Side-chain changes in a minibinder against a type I restriction enzyme R protein N-terminal domain

The target is a type I restriction enzyme R protein N-terminal domain-containing protein from the Bacteroidota/Chlorobiota group.

Target sequence: MQGLNIPQYEHQFQKVAEKLYIYDIIRKKYILLSPEEWVRQQFIRWLIEEHQYSKNLMQVERGHHYQSRQKRTDLVVYDRLGMPLMLVECKAMDITISEKTLQQAAIYNKTLQAKYVTVTNGLCYAVCLVNDGKLVFLEQIPSIEQ

Starting minibinder: QDDEDDEGSAETLRRVLEVFNKLIEFLESEGGDSDKAYELLEAVKENAGDRAALAQAMREFLQYIIKELAQ

Co-folded model of the target and the binder:
Amino acid sequence: MQGLNIPQYEHQFQKVAEKLYIYDIIRKKYILLSPEEWVRQQFIRWLIEEHQYSKNLMQVERGHHYQSRQKRTDLVVYDRLGMPLMLVECKAMDITISEKTLQQAAIYNKTLQAKYVTVTNGLCYAVCLVNDGKLVFLEQIPSIEQ
Amino acid sequence: QDDEDDEGSAETLRRVLEVFNKLIEFLESEGGDSDKAYELLEAVKENAGDRAALAQAMREFLQYIIKELAQ
């Protein structure tokens, strides 16, 4: 039972020119729905609802490697001091999460230098602490509290 | 440190079903036929205990909705 405006946010969909879009509460706009984008939106909500992360500390940014023709969309969580806390790479639900997947995401973290790297397919996740370029696997998402 | 489970199948299923039901409501609001969508949603529920089967059922559901609305 909620005493305030409810729900805190809703999954909103929009059809434009025969394409399905889902509302992104971080970017505050509709994004083309795909299995990967669905996973990203669910993980954002999961971090907020189950781990008390603040949406105001999250950014969704396009990663870009001009030697790769693939544009990347990354979720980045910042700590309260404005430092990169966690880089999250989202995969479609039928992509297996593996050590190779996490190692690849850690390569993308070299410029951002987030403290943690997480990969998820919406059904499971893997998270590691990045310490001097080495990956220390963790059992669960770290708490953002002090 | 926390006694929180990882992304356990029950919580994951709850979140999946919540969003997928909203997708069916959206399909219906756009005039689409939801009978097949409900069949695919039942497949998601039936496969909740098998992560690979669940993932495939979820993908089939999403692809159906996307394709149906693309007409």

All structures and effects on binding described here are computed, not measured, and may be mistaken.

1. The first mutant carries R15K and F26M, both in helix 1 of the binder. R15 forms salt bridges with the target's E49 and E50, while F26 lies against target residues F13, Q14, K15 and L20. The result is a large predicted loss, and the starting design remains the running best. The model cannot place the mutant reliably. Lysine's shorter reach or methionine's flexibility may be responsible, but the two cannot be separated.

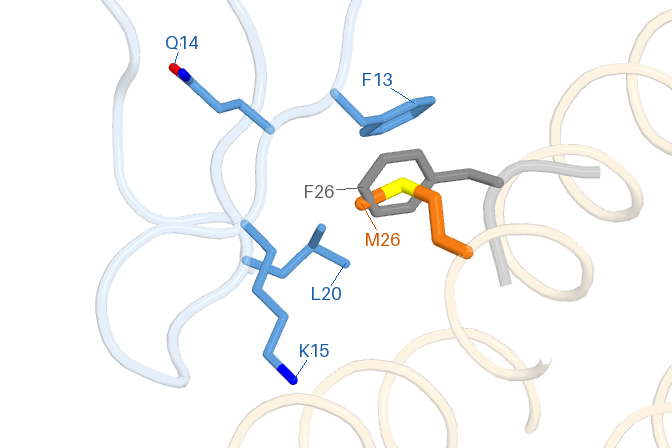
F26M beside target residues F13, Q14, K15 and L20, with the old side chain in gray, the new one in orange and the target in blue. In every panel, a dashed line is a polar contact in that particular model; a bond that most other predictions lack is treated as absent in the text.

2. D5P alters a loop residue with no lasting target contact, and A55G removes a helix 3 methyl group that rests on the target's M93 and D94. This pair is computed to be favorable and is carried forward. P5 also stays clear of the target, and G55 only grazes M93, D94 and L123. The binder's R59 and L62 now reach target P35, so losing the methyl may let helix 3 settle closer, although the proline could also contribute.

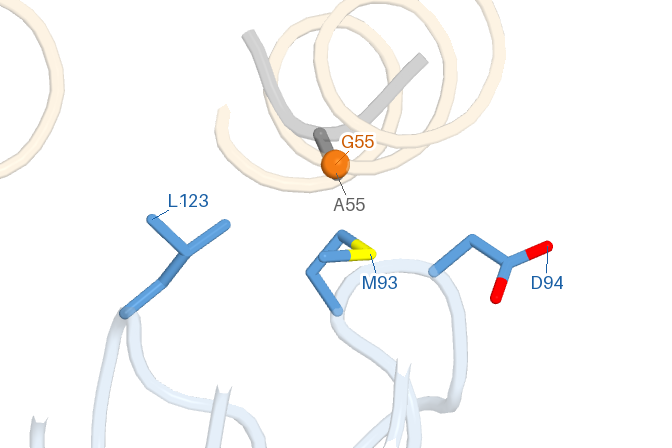
A55G with target residues M93, D94 and L123.

3. L54V and L62V shorten two leucines of helix 3, the first touching target L123 and the second target P35 and W38. By the model, this mutant is far less likely to bind, and it is set aside. No dependable binding arrangement emerges. Valine has less reach and is a poorer helix former than leucine, so the pair probably leaves this hydrophobic face underfilled.

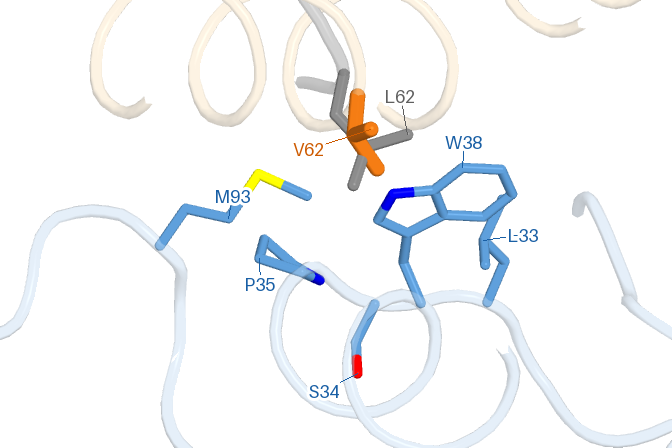
L62V near target residues L33, S34, P35, W38 and M93.

4. L23W enlarges a helix 1 residue that contacts target F13, and A70N changes a loop residue that brushes target E18. A predicted loss follows, leaving the running best as it was. W23 spreads over the target's F13, L20, L33 and W38, while N70 meets its K19 and hydrogen-bonds to its L20 backbone. However, the binder shifts, trading contacts with target E49 and L123 for others with N5 and P7. The bulky indole may gain its contacts by displacing the helix.

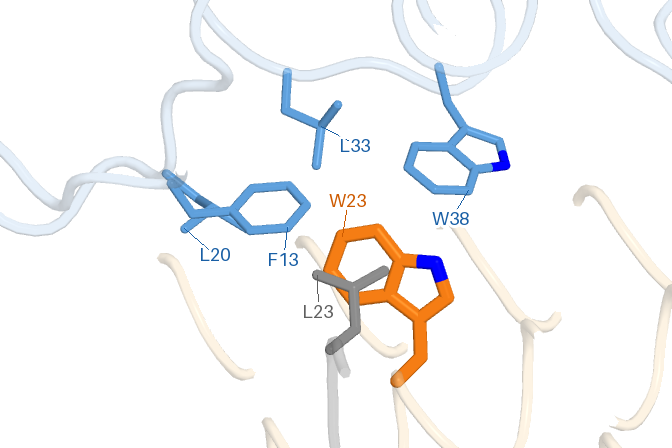
L23W among target residues F13, L20, L33 and W38.

5. In helix 1, E18R reverses a charge that has no stable partner on the target, and L23E puts an acid in place of the leucine on target F13. The combination is computed to be strongly unfavorable and is dropped. The binder's position becomes uncertain. L23E is the likelier cause, since a carboxylate pressed against an aromatic, hydrophobic surface gives up water and receives little in return.

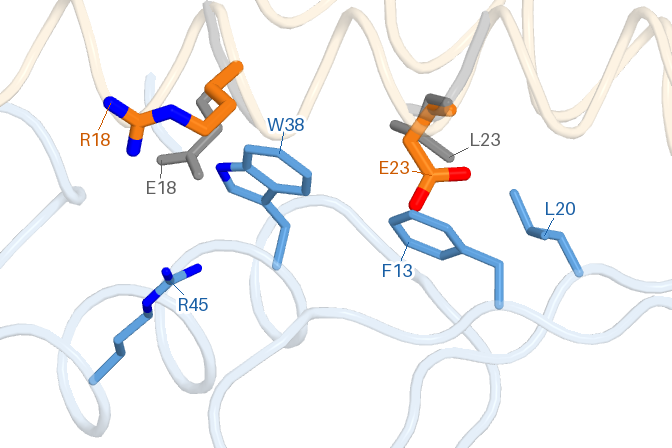
L23E and E18R laid onto the earlier design's pose, with target residues F13, L20, W38 and R45.

6. D3N neutralizes a loop residue, and V16I adds a methyl group in helix 1. Neither original residue touches the target consistently in the running best. The mutant is more likely to bind, by the model, and becomes the running best. N3 remains free, while I16 lightly touches target Q8 and L123. The binder's T12 leaves target L123 and its R15 loses the salt bridge to E49, but its E11 is also no longer near the like-charged target E50. Relief of that repulsion may help, though these small changes do not fully explain the gain.

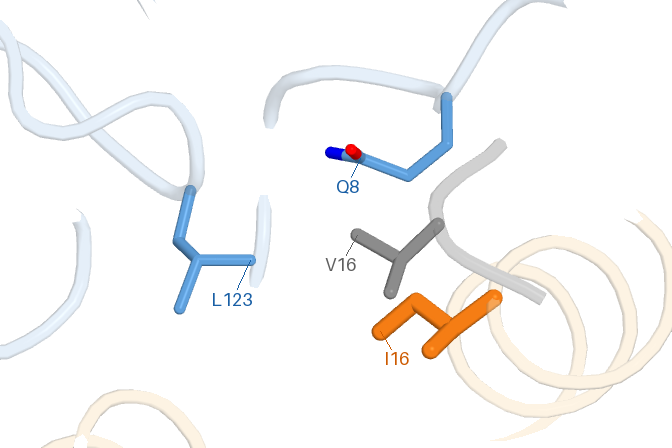
V16I with target residues Q8 and L123.

7. L54P and Q63D both fall in helix 3, where L54 sits against the target's L4 and L123, and Q63 against its P35. The predicted loss is large, so neither is kept. The model finds no convincing placement. Proline probably disrupts the helix while removing the leucine's contacts, and aspartate may be too short and polar to cover P35. Both mutants that replace L54 fare badly, though each has a second mutation.

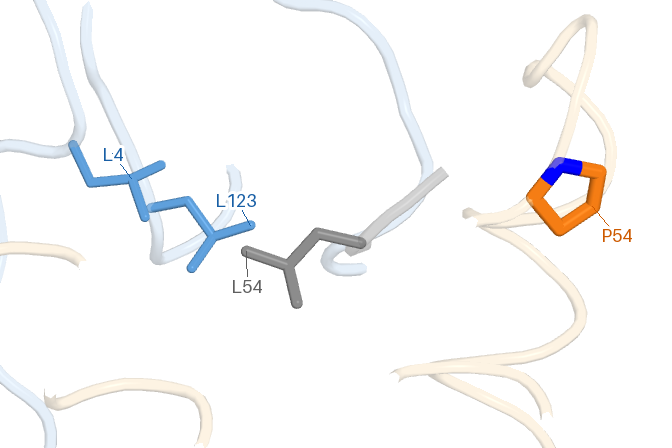
L54P laid onto the earlier design's pose, with target residues L4 and L123.

8. R59L and Q63A replace two polar residues of helix 3 with nonpolar ones. Both originals contact target P35, and R59 also lies along M93 and forms a salt bridge with D94. Binding is much less likely by the model, and the running best stands. The complex is too uncertain to read contacts from. Leucine cannot pair with D94 and alanine offers P35 little surface, so either change could matter.

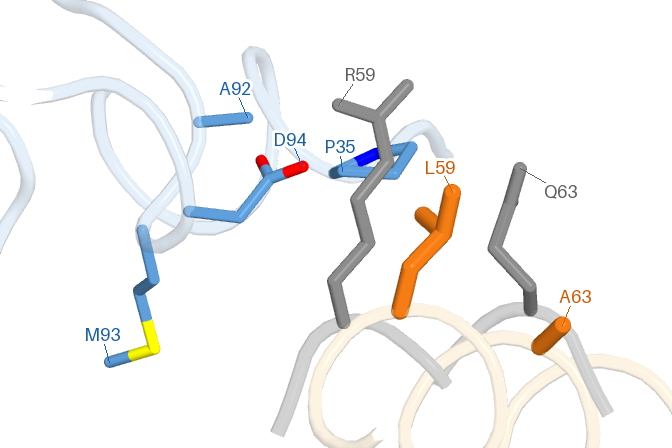
R59L and Q63A with target residues P35, A92, M93 and D94.

9. L23M changes the helix 1 leucine now touching target F13 and W38, and I65V trims a helix 3 residue that only skims target L20. The prediction is essentially unchanged, and the mutant is not adopted. M23 retains only F13, and V65 still skims L20. The binder shifts, bringing its I16 onto target W38 and restoring both the E49 salt bridge and the repulsion at E50. Position 23 appears to tolerate a hydrophobic residue of about leucine's size.

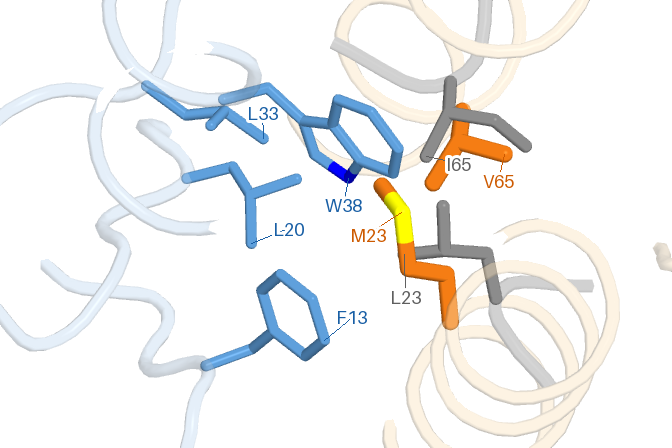
L23M and I65V with target residues F13, L20, L33 and W38.

10. E30L removes a helix 1 acid that lies against target K15. R51D reverses the charge of a helix 3 arginine that hydrogen-bonds to the backbone of the target's Q2 and G3 and touches its C124. Together they give a large predicted loss and are discarded. No well-defined complex is found. Aspartate cannot donate the arginine's hydrogen bonds, and leucine offers K15 no countercharge, so both are plausible causes.

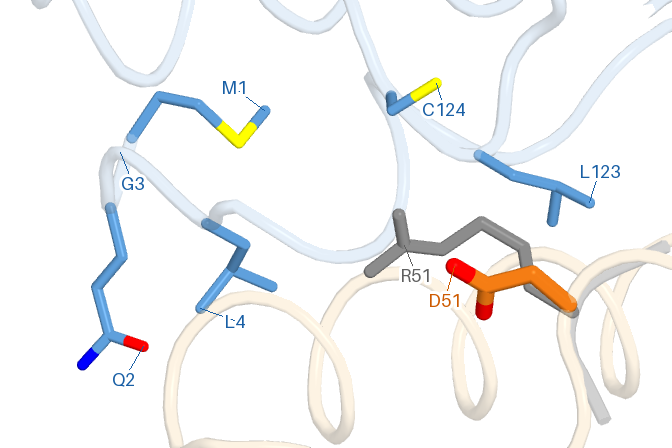
R51D with target residues M1, Q2, G3, L4, L123 and C124.

11. F20W enlarges the helix 1 ring that meets target W38, while R51I replaces the arginine that reaches the target's Q2, G3 and C124. This mutant is computed to be unfavorable, and the running best is retained. W20 keeps W38 and adds a hydrogen bond to target Q8, whereas I51 touches only target L123. The lost backbone hydrogen bonds may outweigh these additions, which would agree with the R51D mutant, although the larger ring could also carry a cost.

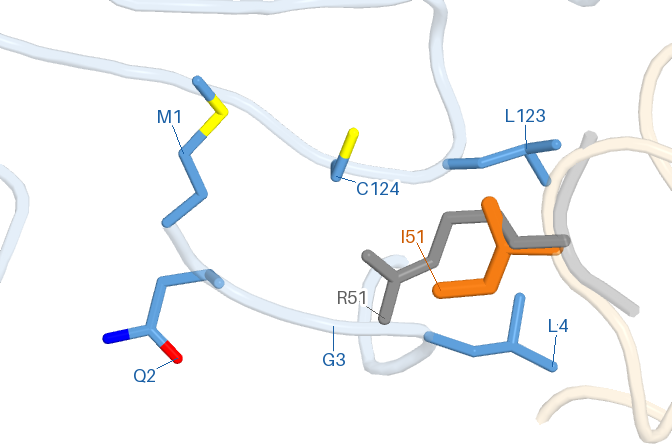
R51I with target residues M1, Q2, G3, L4, L123 and C124.

12. In helix 3, G55A restores the methyl where glycine grazes the target's M93, D94 and L123, and I66K places a charge where isoleucine contacts its L33. The model rates binding as far less likely, and both mutations are left behind. It gives no trustworthy arrangement of the two chains. Since the starting design forms a modelled complex with A55, suspicion falls mainly on the lysine, whose charge is poorly matched to L33.

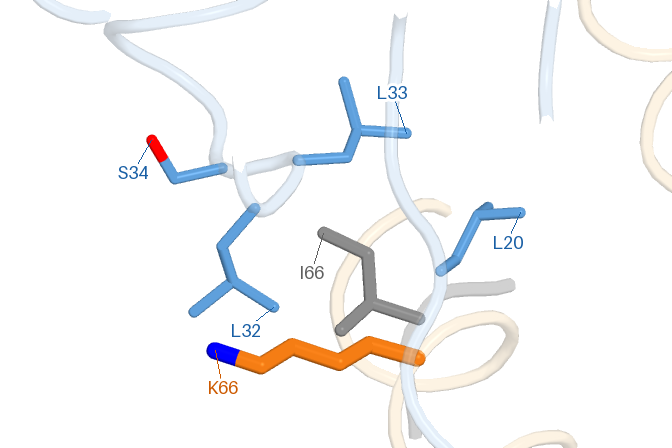
I66K near target residues L20, L32, L33 and S34.

13. V19N and F26I are both in helix 1. V19 rests on target Q8 and W38, and F26 on target F13, Q14 and L20. The outcome is a predicted gain, and this mutant takes over as the running best. N19 hydrogen-bonds to the backbone of the target's Y9 and H11 while touching F13 and W38, and I26 sits on F13 and K15. The binder's K22 gains contacts with target F13 and the H11 backbone, and its L23 moves from W38 to L20. The amide probably satisfies exposed backbone groups that valine cannot, though the smaller I26 may also help the helix seat.

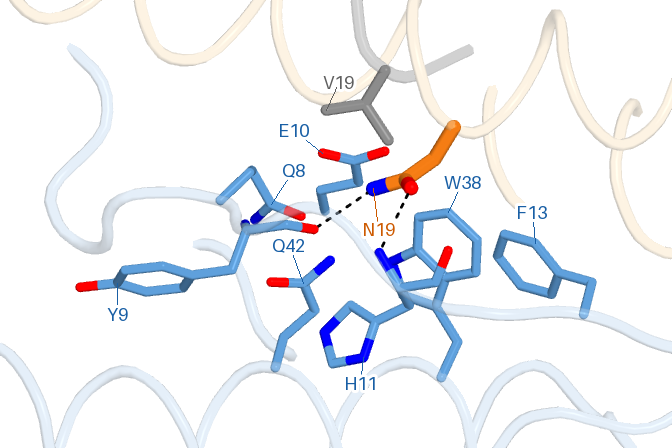
V19N with target residues Q8, Y9, E10, H11, F13, W38 and Q42.

14. E18R reverses the helix 1 charge that still lacks a target partner. R59K replaces the helix 3 arginine that touches target P35, A92 and M93 and pairs with D94. The pair is computed to be neutral and is not carried forward. K59 preserves all those contacts, suggesting that either long cation serves. R18 forms a salt bridge with target E10, but the binder's K22 loses its own, so one pairing seems merely to replace another. The binder's R51 also loses a hydrogen bond to target N5.

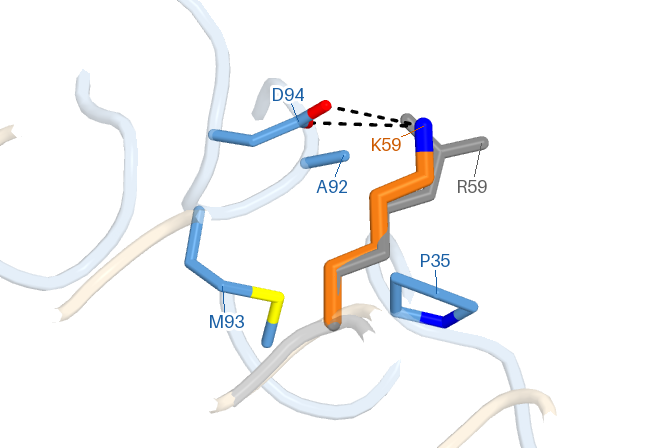
R59K with target residues P35, A92, M93 and D94.

15. E30D shortens the helix 1 acid paired with target K15, and L62I reshapes the helix 3 leucine on target W38 and M93. By the model, binding is about as likely as before, so the running best stays. D30 keeps the salt bridge, I62 adds target L33 and P35 to the leucine's contacts, and the binder's R51 picks up target G3. Preserving the charge at one site and the hydrophobic volume at the other appears sufficient.

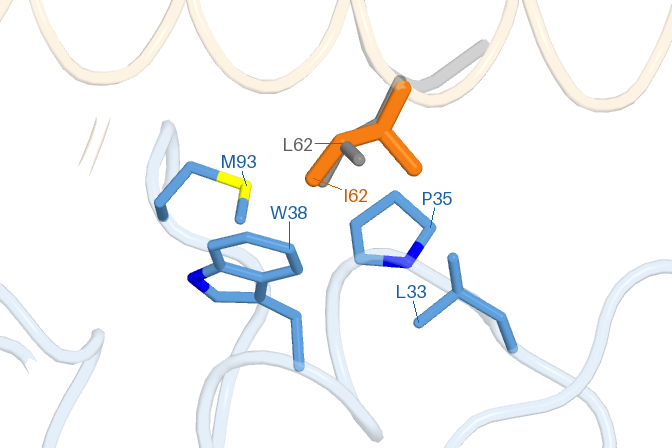
L62I with target residues L33, P35, W38 and M93.

16. I65V and A70N lie near the binder's C-terminus, where I65 brushes target L20 and A70 brushes target E18. There is no appreciable predicted gain or loss, and neither mutation is adopted. V65 remains in faint contact with L20, as does N70 with the target's E18, K19 and L20. Both positions seem peripheral, which points to L23W as the likelier source of the loss in mutant 4.

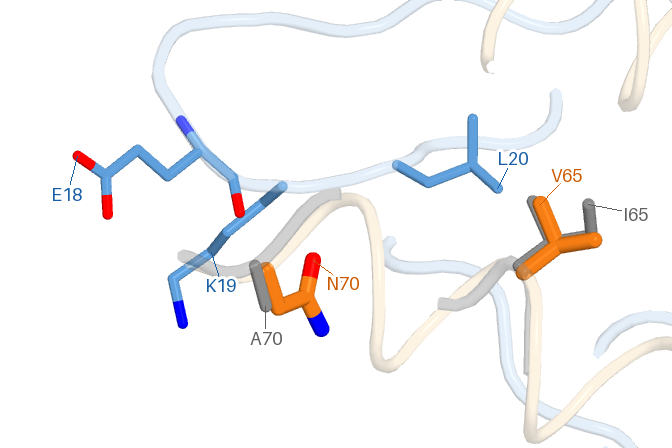
A70N and I65V with target residues E18, K19 and L20.

The best design overall is mutant 13, which carries D3N, D5P, V16I, V19N, F26I and A55G. It shows a large predicted gain over the start, and its interface is modelled with confidence.

Final minibinder: QDNEPDEGSAETLRRILENFNKLIEILESEGGDSDKAYELLEAVKENAGDRAALGQAMREFLQYIIKELAQ

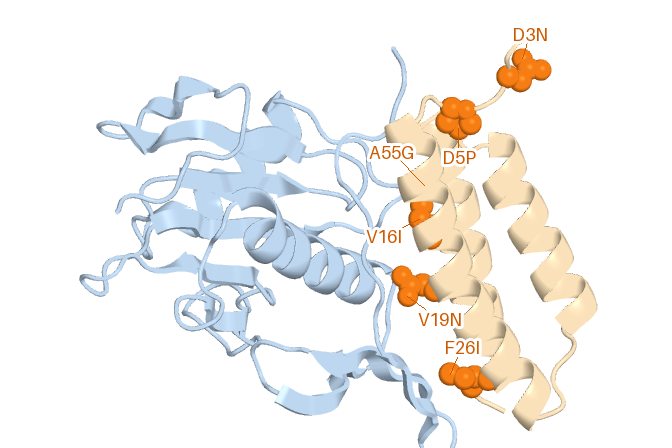
The whole final complex, with the target in pale blue, the binder in pale orange and the side chains that differ from the start as orange spheres.

The predictions favor a hydrophobic surface supplied by two helices, although paired mutations leave each single preference an inference. On helix 1, the binder's F20 covers target W38, while medium-sized nonpolar residues at 23 and 26 cover F13. On helix 3, L54 and M58 meet target L123, leucine or isoleucine at 62 meets W38 and M93, and I66 meets L33. Glycine at 55 appears to suit the close approach to M93 and D94.

Around this surface, the model favors polar groups with specific partners: asparagine at binder position 19 and lysine at 22 for the target backbone at Y9 and H11, an acid at 30 for K15, arginine at 51 for the target's N-terminal segment, and arginine or lysine at 59 for D94. Glutamine at 63, against P35, is best retained. The changes to avoid, on these predictions, are charges at 23 or 66, tryptophan at 23, proline at 54, shortening both 54 and 62, and removing the polar partners at 30, 51 or 59. Extra contacts alone do not ensure a predicted gain, particularly when they displace existing ones.